Antibody variants against a DUF1330 domain-containing protein

The target was a DUF1330 domain-containing protein from Gammaproteobacteria: MTLLPVFLHIESSPNLQESQAFQQYIGLAPQLMQQYGGVPIASYDVEEALDGGRSPKAFVVVSFPDREAIYAFFNDPAYQAIIPLRDKAFAHLRFFITSERI

The starting binder was an antibody Fv: VH: EVQLVQSGAEVKKPGSSVKVSCKASGGNFSRHLISWVRQAPGQGLEWMGVILPIFGFTNYAQKFQGRVTITADESTSTAYMELSSLRSEDTAVYYCARVEPNHFSLAYWGQGTLVTVSS VL: NFMLTQPHSVSESPGKTVTISCTRSSGSIRSSPVQWYQQRPGSAPTTVIYENNKRPSGVPDRFSGSIDSSSNSASLTISGLKTEDEADYYCQSFDYSLFTFVFGGGTKLTVL

Folding the sequences together gives this model.
């Protein structure tokens, strides 16, 4: 019997004026996700917003073994310490916990 | 319990360098920011820089950029602050402190290290 | 990049109440939590208030912290002053855009 993973869905737009903070954050955060079993499974560039509104530049999906692993990642003191880099690095950033629809 | 123990007092000549150590006990050294703060005699607290040991991520106060280097050795749970090109105005007590990540407070302080720069 | 300004000194009699201000020069005082440290001569600072108004375990409840958006300042209030409260007091905040720690200049409290 296979356990159903949960997912962290990330929608993001880099802050192009803060490319150093962006490079620092993306060099650090995936290493921490990996420690909690986070595995990136999909990554998409947004080409066009069909409704004409603002859109993120990217969607990323990361698989985790359970939602407790996602909570533990966000509560890790090392992750919390780099949140100022994260908030500087992105003009838009949203996180969602999702599960596969049965 | 978190404790930070610093190396002993030093007397230095102008133009030389000093390296102060800060040994942490009580766990989680690598995952917490360690900040360095100095205090010249009769003066206030002056922030110098910070390190996150697990990544070697550092950030320095602009005043000290180019003269200060902060490092960490995870295997010994020890942070180091090195200040080069010493001048008499660098005479101060140097503190390390562990930062609490949610609100960036300096919750645990070392005992301080007096560095005296004189001819 | 902002500064925190404190009065250089304050004094008050035992049993009375004193308030020490910490005024932020730019951006909102609410943008980051304010901490307060007590430092006695020859000793390292210790935290008396964190996250604007919270006390660490062991700090008496006569120490309190507050934020005032209209004056863009934080305040440390010490009621029932004791001679042992005589010390230097520092406010501190964090600059999220520069990733820097900002200290106020410090306030010498004298209990007469």
């Amino acid at each position: 019997m296979t356990l159903l993973p949960v997912f962290l869905h990330i929608e993001s737009s880099p802050n192009l004026q803060e490319s150093q903070a962006f490079q620092q954050y993306i060099g650090l955060a995936p290493q921490l996700m990996q420690q909690y079993g986070g595995v990136p499974i999909a990554s998409y560039d947004v080409e066009e917003a069909l409704d004409g509104g603002r859109s993120p530049k990217a969607f990323v999906v990361v698989s985790f073994p359970d939602r407790e692993a996602i909570y533990a990642f966000f509560n890790d003191p090392a992750y919390q310490a780099i949140i100022p880099l994260r908030d500087k690095a992105f003009a838009h950033l949203r996180f969602f916990i999702t599960s596969e629809r049965i | 319990e978190v404790q930070l123990v610093q190396s002993g007092a030093e007397v230095k000549k102008p133009g030389s360098s000093v390296k102060v150590s800060c040994k942490a006990s009580g766990g989680n050294f690598s995952r917490h920011l360690i900040s360095w703060v100095r205090q010249a005699p009769g003066q206030g607290l002056e922030w110098m820089g910070v390190i996150l040991p697990i990544f070697g991520f550092t950030n320095y106060a602009q005043k000290f950029q180019g003269r200060v280097t902060i490092t960490a050795d995870e295997s010994t749970s020890t942070a180091y602050m090195e200040l080069s090109s010493l001048r008499s105005e660098d005479t101060a007590v140097y503190y390390c402190a562990r930062v609490e990540p949610n609100h960036f407070s300096l919750a645990y302080w070392g005992q301080g290290t007096l560095v005296t720069v004189s001819s | 990049n902002f500064m925190l300004t404190q009065p250089h000194s304050v004094s008050e009699s035992p049993g009375k109440t004193v308030t020490i201000s910490c005024t932020r020069s730019s951006g909102s005082i609410r943008s980051s939590p304010v901490q307060w440290y007590q430092q006695r001569p020859g000793s390292a600072p210790t935290t008396v208030i964190y996250e604007n108004n919270k006390r660490p375990s062991g700090v008496p409840d006569r120490f309190s912290g507050s934020i005032d958006s209209s004056s863009n300042s934080a305040s440390l209030t010490i009621s029932g002053l004791k001679t042992e409260d005589e010390a230097d007091y520092y406010c501190q905040s964090f600059d999220y855009s520069l990733f820097t720690f900002v200290f106020g200049g410090g306030t010498k409290l004298t209990v007469l």

The site was largely helical, comprising target residues from around L28 to Q35 and from D76 to K88. Binder residues are marked VH or VL and numbered sequentially along each chain, not by an antibody scheme; unmarked residues are the target's. All structures and binding effects were computed from modeled interfaces, not measured. Each step edited the baseline, the best design up to that point.

The first step, VL S97G, removed the side chain of a CDR-L3 serine whose backbone hydrogen-bonded to K88. When it was modeled, the complex was about as stable as before, and the baseline stood. Glycine kept the bond, which needed no side chain.

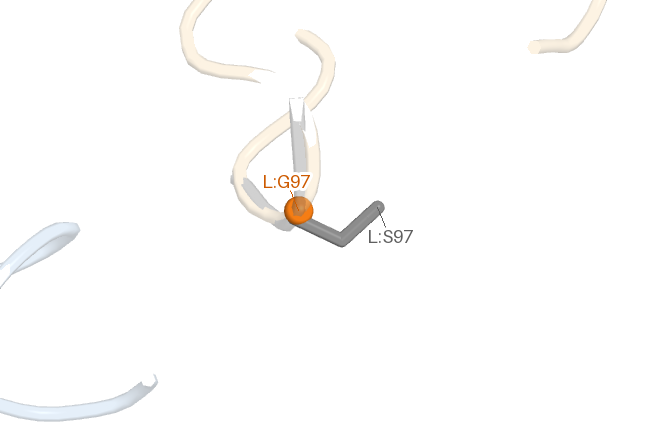
VL S97G, with the old side chain gray and the new orange; target residues, blue in close-ups, are too distant to appear here. These views use one predicted model apiece and draw its polar contacts as dashes; the text counts only contacts that most of the models share.

VL Y96K replaced a CDR-L3 tyrosine that rested against P84. The predicted grip on the target tightened, and the edit entered the baseline. Lysine only grazed P84, so the contacts did not explain the gain.

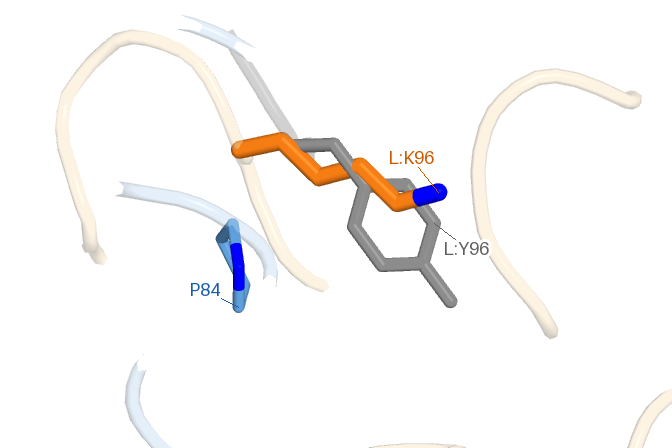
VL Y96K beside target P84.

The next step combined VH R31V with VL F99G. The arginine, in CDR-H1, had a salt bridge to D76, a hydrogen bond to Q35 and a backbone-to-backbone bond with A78; the phenylalanine covered P84 and L85. Relative to the baseline, the pair weakened the computed association and was dropped. The binder adopted a different pose, with VH V31 at S43 and D45 and VL G99 just brushing V39 and I41. Losing a polar anchor and a nonpolar contact together probably unseated it.

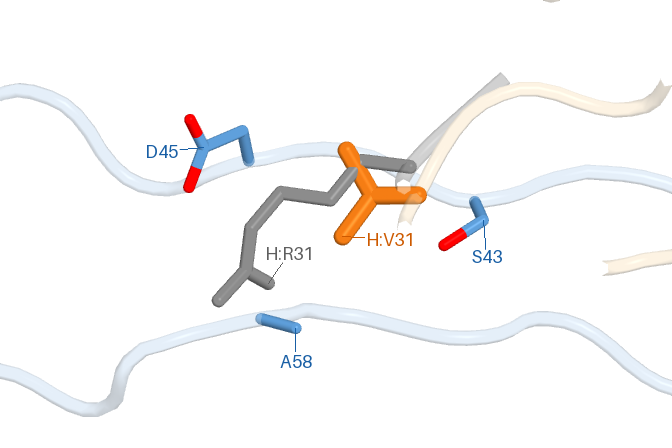
VH R31V with target S43, D45 and A58, the old binder laid onto the new pose.

VH H32Y and VH F55M changed a histidine lying against P77 and a CDR-H2 phenylalanine touching L28, Q31 and L32. With these edits, predicted affinity rose, and both were carried forward. Tyrosine stayed on P77, while methionine kept L28 and L32 and reached I82 instead of Q31; VH R31 ceased packing against A78. A broader ring on the proline or a flexible chain among the aliphatic residues may have helped, but the effects were not separated.

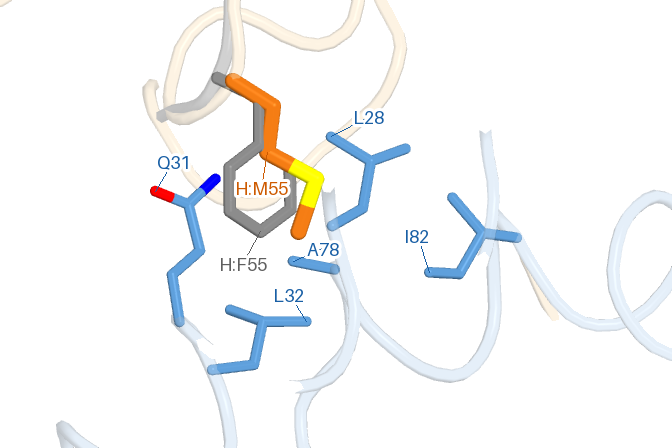
VH F55M among target L28, Q31, L32, A78 and I82.

VH F57T replaced a CDR-H2 ring that contacted L85. The variant was expected to bind less tightly than the baseline and was set aside. Threonine touched L28 instead, and VL F99 also lost L85, although VH M55 gained Q31 and VL K96 gained P84. A small, partly polar residue probably covered this leucine-rich surface less well.

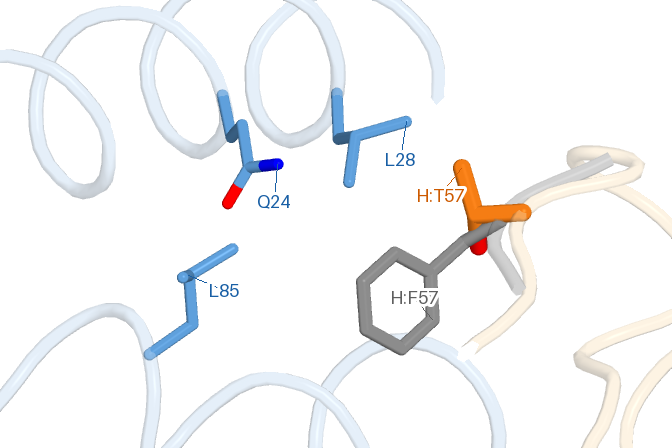
VH F57T with target Q24, L28 and L85.

VL P33S and VL N53T altered CDR-L1 and CDR-L2 residues that had no persistent contact with the target. When they were modeled, the stability of the complex was essentially unaffected, and neither was kept. The new residues made no lasting contact either, which likely explained the indifference.

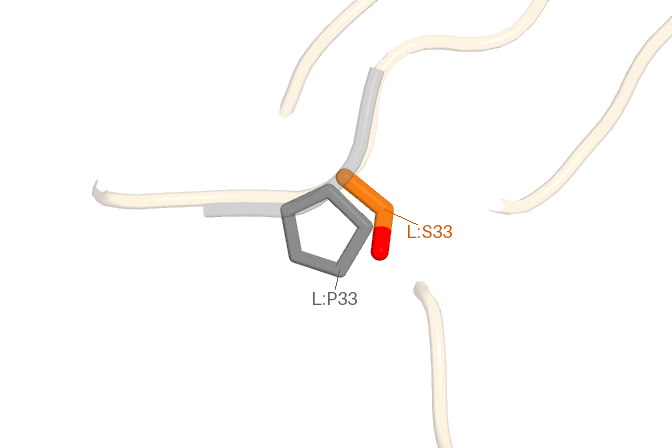
VL P33S, with no target residue near enough to draw.

VH M55L was paired with VH F104I. The methionine lay against L28, L32 and I82, and the CDR-H3 phenylalanine against A81 and P84. The predicted grip remained much as it was, and the baseline was retained. Leucine added Q31, isoleucine held no consistent contact, VH F57 shifted from L85 to L28, and VL F99 lost L85. A gain at one position may have offset a loss at the other, or both edits may have mattered little.

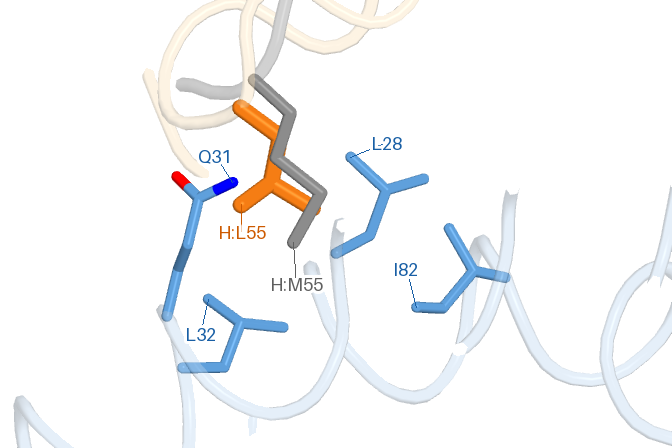
VH M55L with target L28, Q31, L32 and I82.

VH Y32F and VL F99W removed the hydroxyl from the ring on P77 and enlarged the ring on P84 and L85. Together they weakened the modeled association and were discarded. VH F32 still met P77. Tryptophan kept P84 and hydrogen-bonded to the backbone of A81, but lost L85. Elsewhere VH M55 lost L32, while VH F57 gained Q24 and VL K96 gained P84. The bulkier ring may have shifted the packing, though the missing hydroxyl could also have contributed.

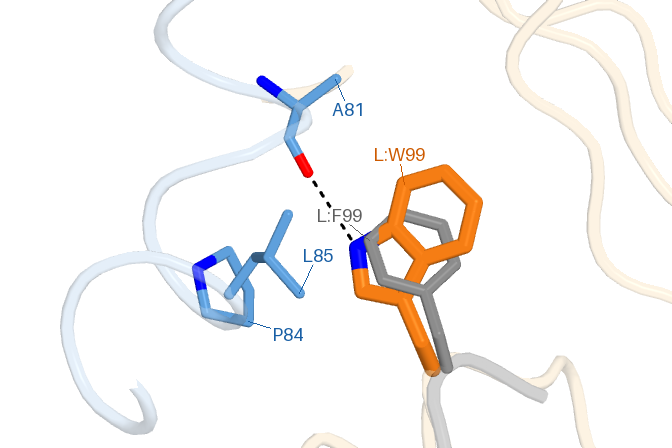
VL F99W with target A81, P84 and L85.

VH F57E and VL S97Q replaced the ring against L85 and the serine bonded to K88. With this pair, predicted affinity fell sharply, and the baseline stood. Glutamine preserved the backbone bond, while glutamate lay against L28, and neighboring contacts rearranged as they had with VH F57T. A charge against leucine was the likelier cost, although neither edit was tested alone.

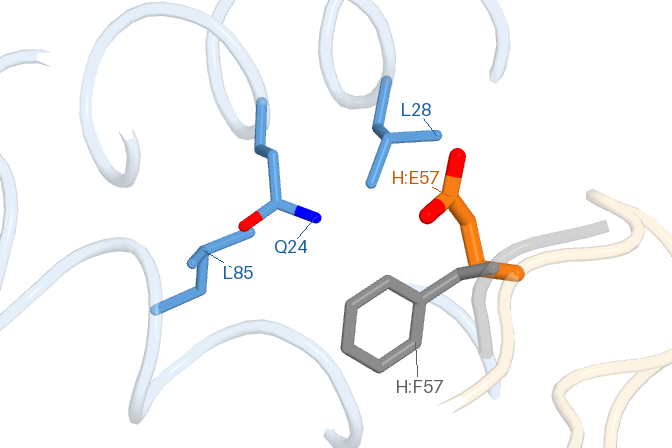
VH F57E with target Q24, L28 and L85.

VH R31L exchanged only the arginine that engaged Q35, D76 and A78. The variant was expected to bind far less tightly and was rejected. It could not be placed reliably on the target. Leucine can form neither a salt bridge nor a side-chain hydrogen bond, suggesting that these polar links helped fix the binder's orientation.

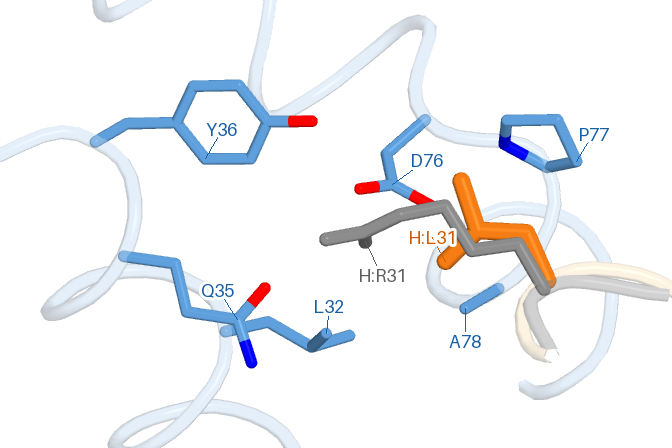
VH R31L laid onto the earlier pose, with target L32, Q35, Y36, D76, P77 and A78.

VH Y32M put a flexible chain in place of the ring on P77. When it was modeled, the complex was greatly destabilized, so tyrosine stayed. Methionine found no stable contact, and the adjacent VH R31 lost its backbone bond to A78. Aromatic rings stack well on proline, and this one probably also steadied the loop.

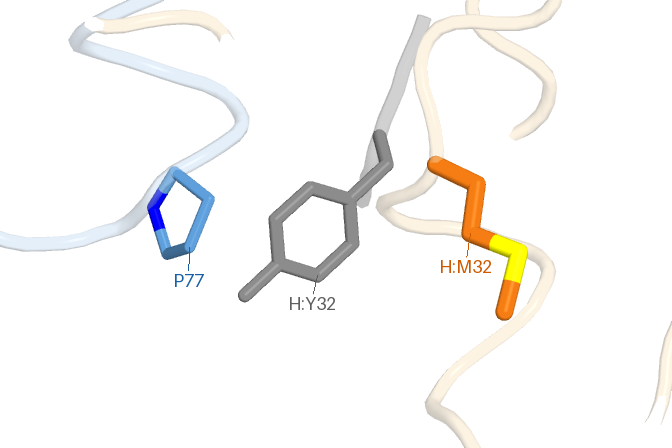
VH Y32M beside target P77.

VL S97P constrained the backbone that bonded to K88. The predicted grip was about the same, and the edit was not adopted. The bond survived, again apparently indifferent to the side chain. VH F57 and VL F99 both lost L85, suggesting that the earlier penalties at VH position 57 involved more than that contact.

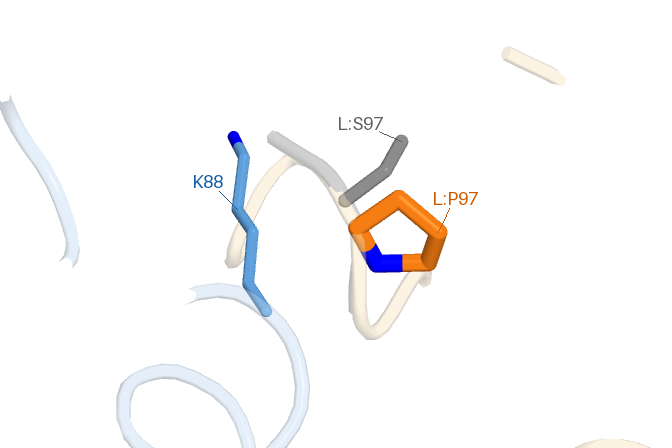
VL S97P beside target K88.

VH M55L was then combined with VL S97D, changing the methionine on L28, L32 and I82 and the serine at K88. Relative to the baseline, the pair strengthened the computed association, and both edits were kept. Leucine again added Q31, and VH F57 gained L28 while holding L85. Aspartate retained the backbone bond. Fuller packing by leucine or attraction between aspartate and K88 may have helped, but no salt bridge appeared and neither edit was isolated.

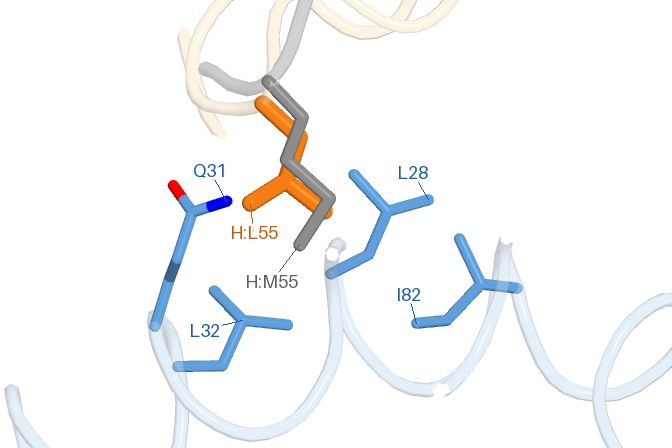
VH M55L amid target L28, Q31, L32 and I82.

VH R31Y and VH L52N replaced the arginine linked to Q35, D76 and A78 and a CDR-H2 leucine resting on A78. With these edits, predicted affinity dropped steeply, and neither was retained. No dependable binding geometry emerged. Loss of the arginine could have sufficed, as with VH R31L, leaving the effect of asparagine unknown.

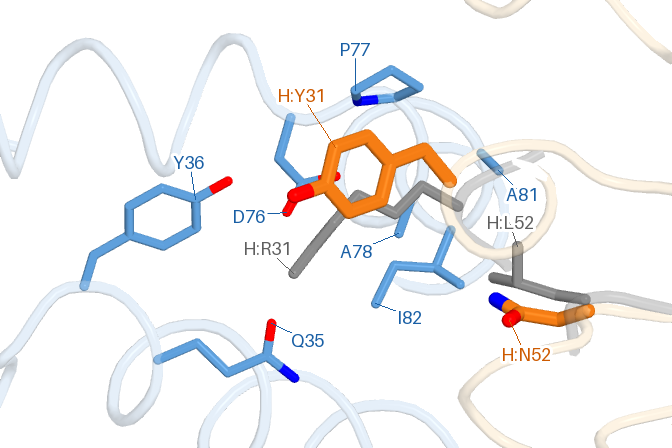
VH R31Y and VH L52N laid onto the earlier pose, with target Q35, Y36, D76, P77, A78, A81 and I82.

VH N102T shortened a CDR-H3 residue that hydrogen-bonded to Q80. The variant was expected to bind about as well as the baseline, which remained in place. Threonine scarcely reached Q80, so the bond probably contributed little, perhaps because water could replace it.

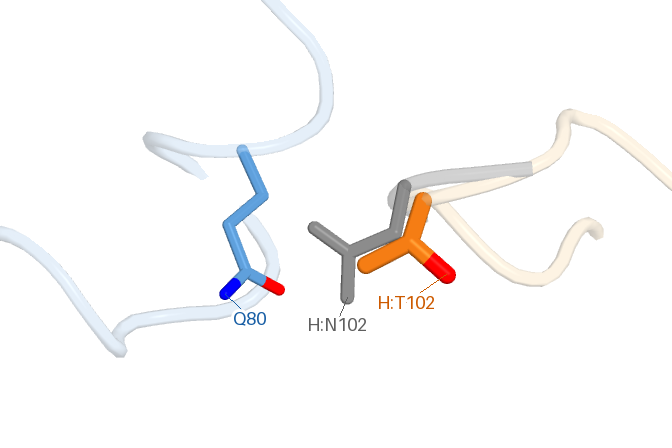
VH N102T beside target Q80.

The best design carried VH H32Y, VH F55L, VL Y96K and VL S97D, and was predicted to bind far better than the start, through a confidently modeled interface.

Its sequence was: VH: EVQLVQSGAEVKKPGSSVKVSCKASGGNFSRYLISWVRQAPGQGLEWMGVILPILGFTNYAQKFQGRVTITADESTSTAYMELSSLRSEDTAVYYCARVEPNHFSLAYWGQGTLVTVSS VL: NFMLTQPHSVSESPGKTVTISCTRSSGSIRSSPVQWYQQRPGSAPTTVIYENNKRPSGVPDRFSGSIDSSSNSASLTISGLKTEDEADYYCQSFDKDLFTFVFGGGTKLTVL

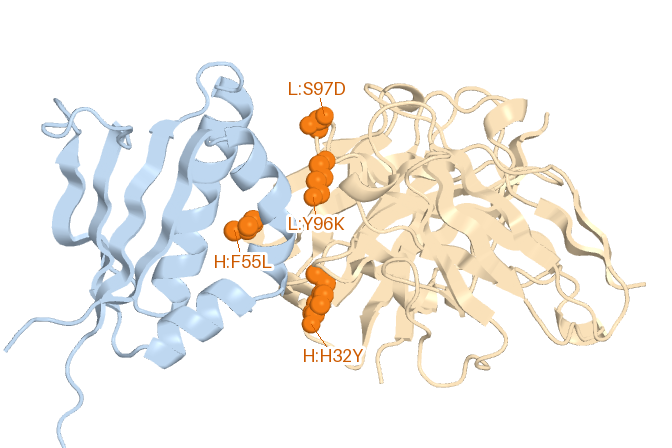
The final complex, with the target pale blue, the binder pale orange and side chains that differ from the start as orange spheres.

For this target, the predictions favored a polar anchor beside a spread of nonpolar contacts. The clearest preferences were arginine at VH 31, facing D76 and Q35; a ring at VH 32, tyrosine in the best design, against P77; and phenylalanine at VH 57, near L28 and L85. On the less direct evidence of paired edits, they favored an aliphatic residue at VH 55 among L28, L32 and I82, and phenylalanine at VL 99 over P84 and L85. Lysine was preferred to tyrosine at VL 96 for no evident structural reason. VL 97, which bonded through its backbone, tolerated varied side chains, and VH 102 accepted threonine. The changes to avoid, by the same predictions, were replacing the VH 31 arginine with a hydrophobic residue, removing the ring at VH 32, and placing a small polar or acidic side chain at VH 57.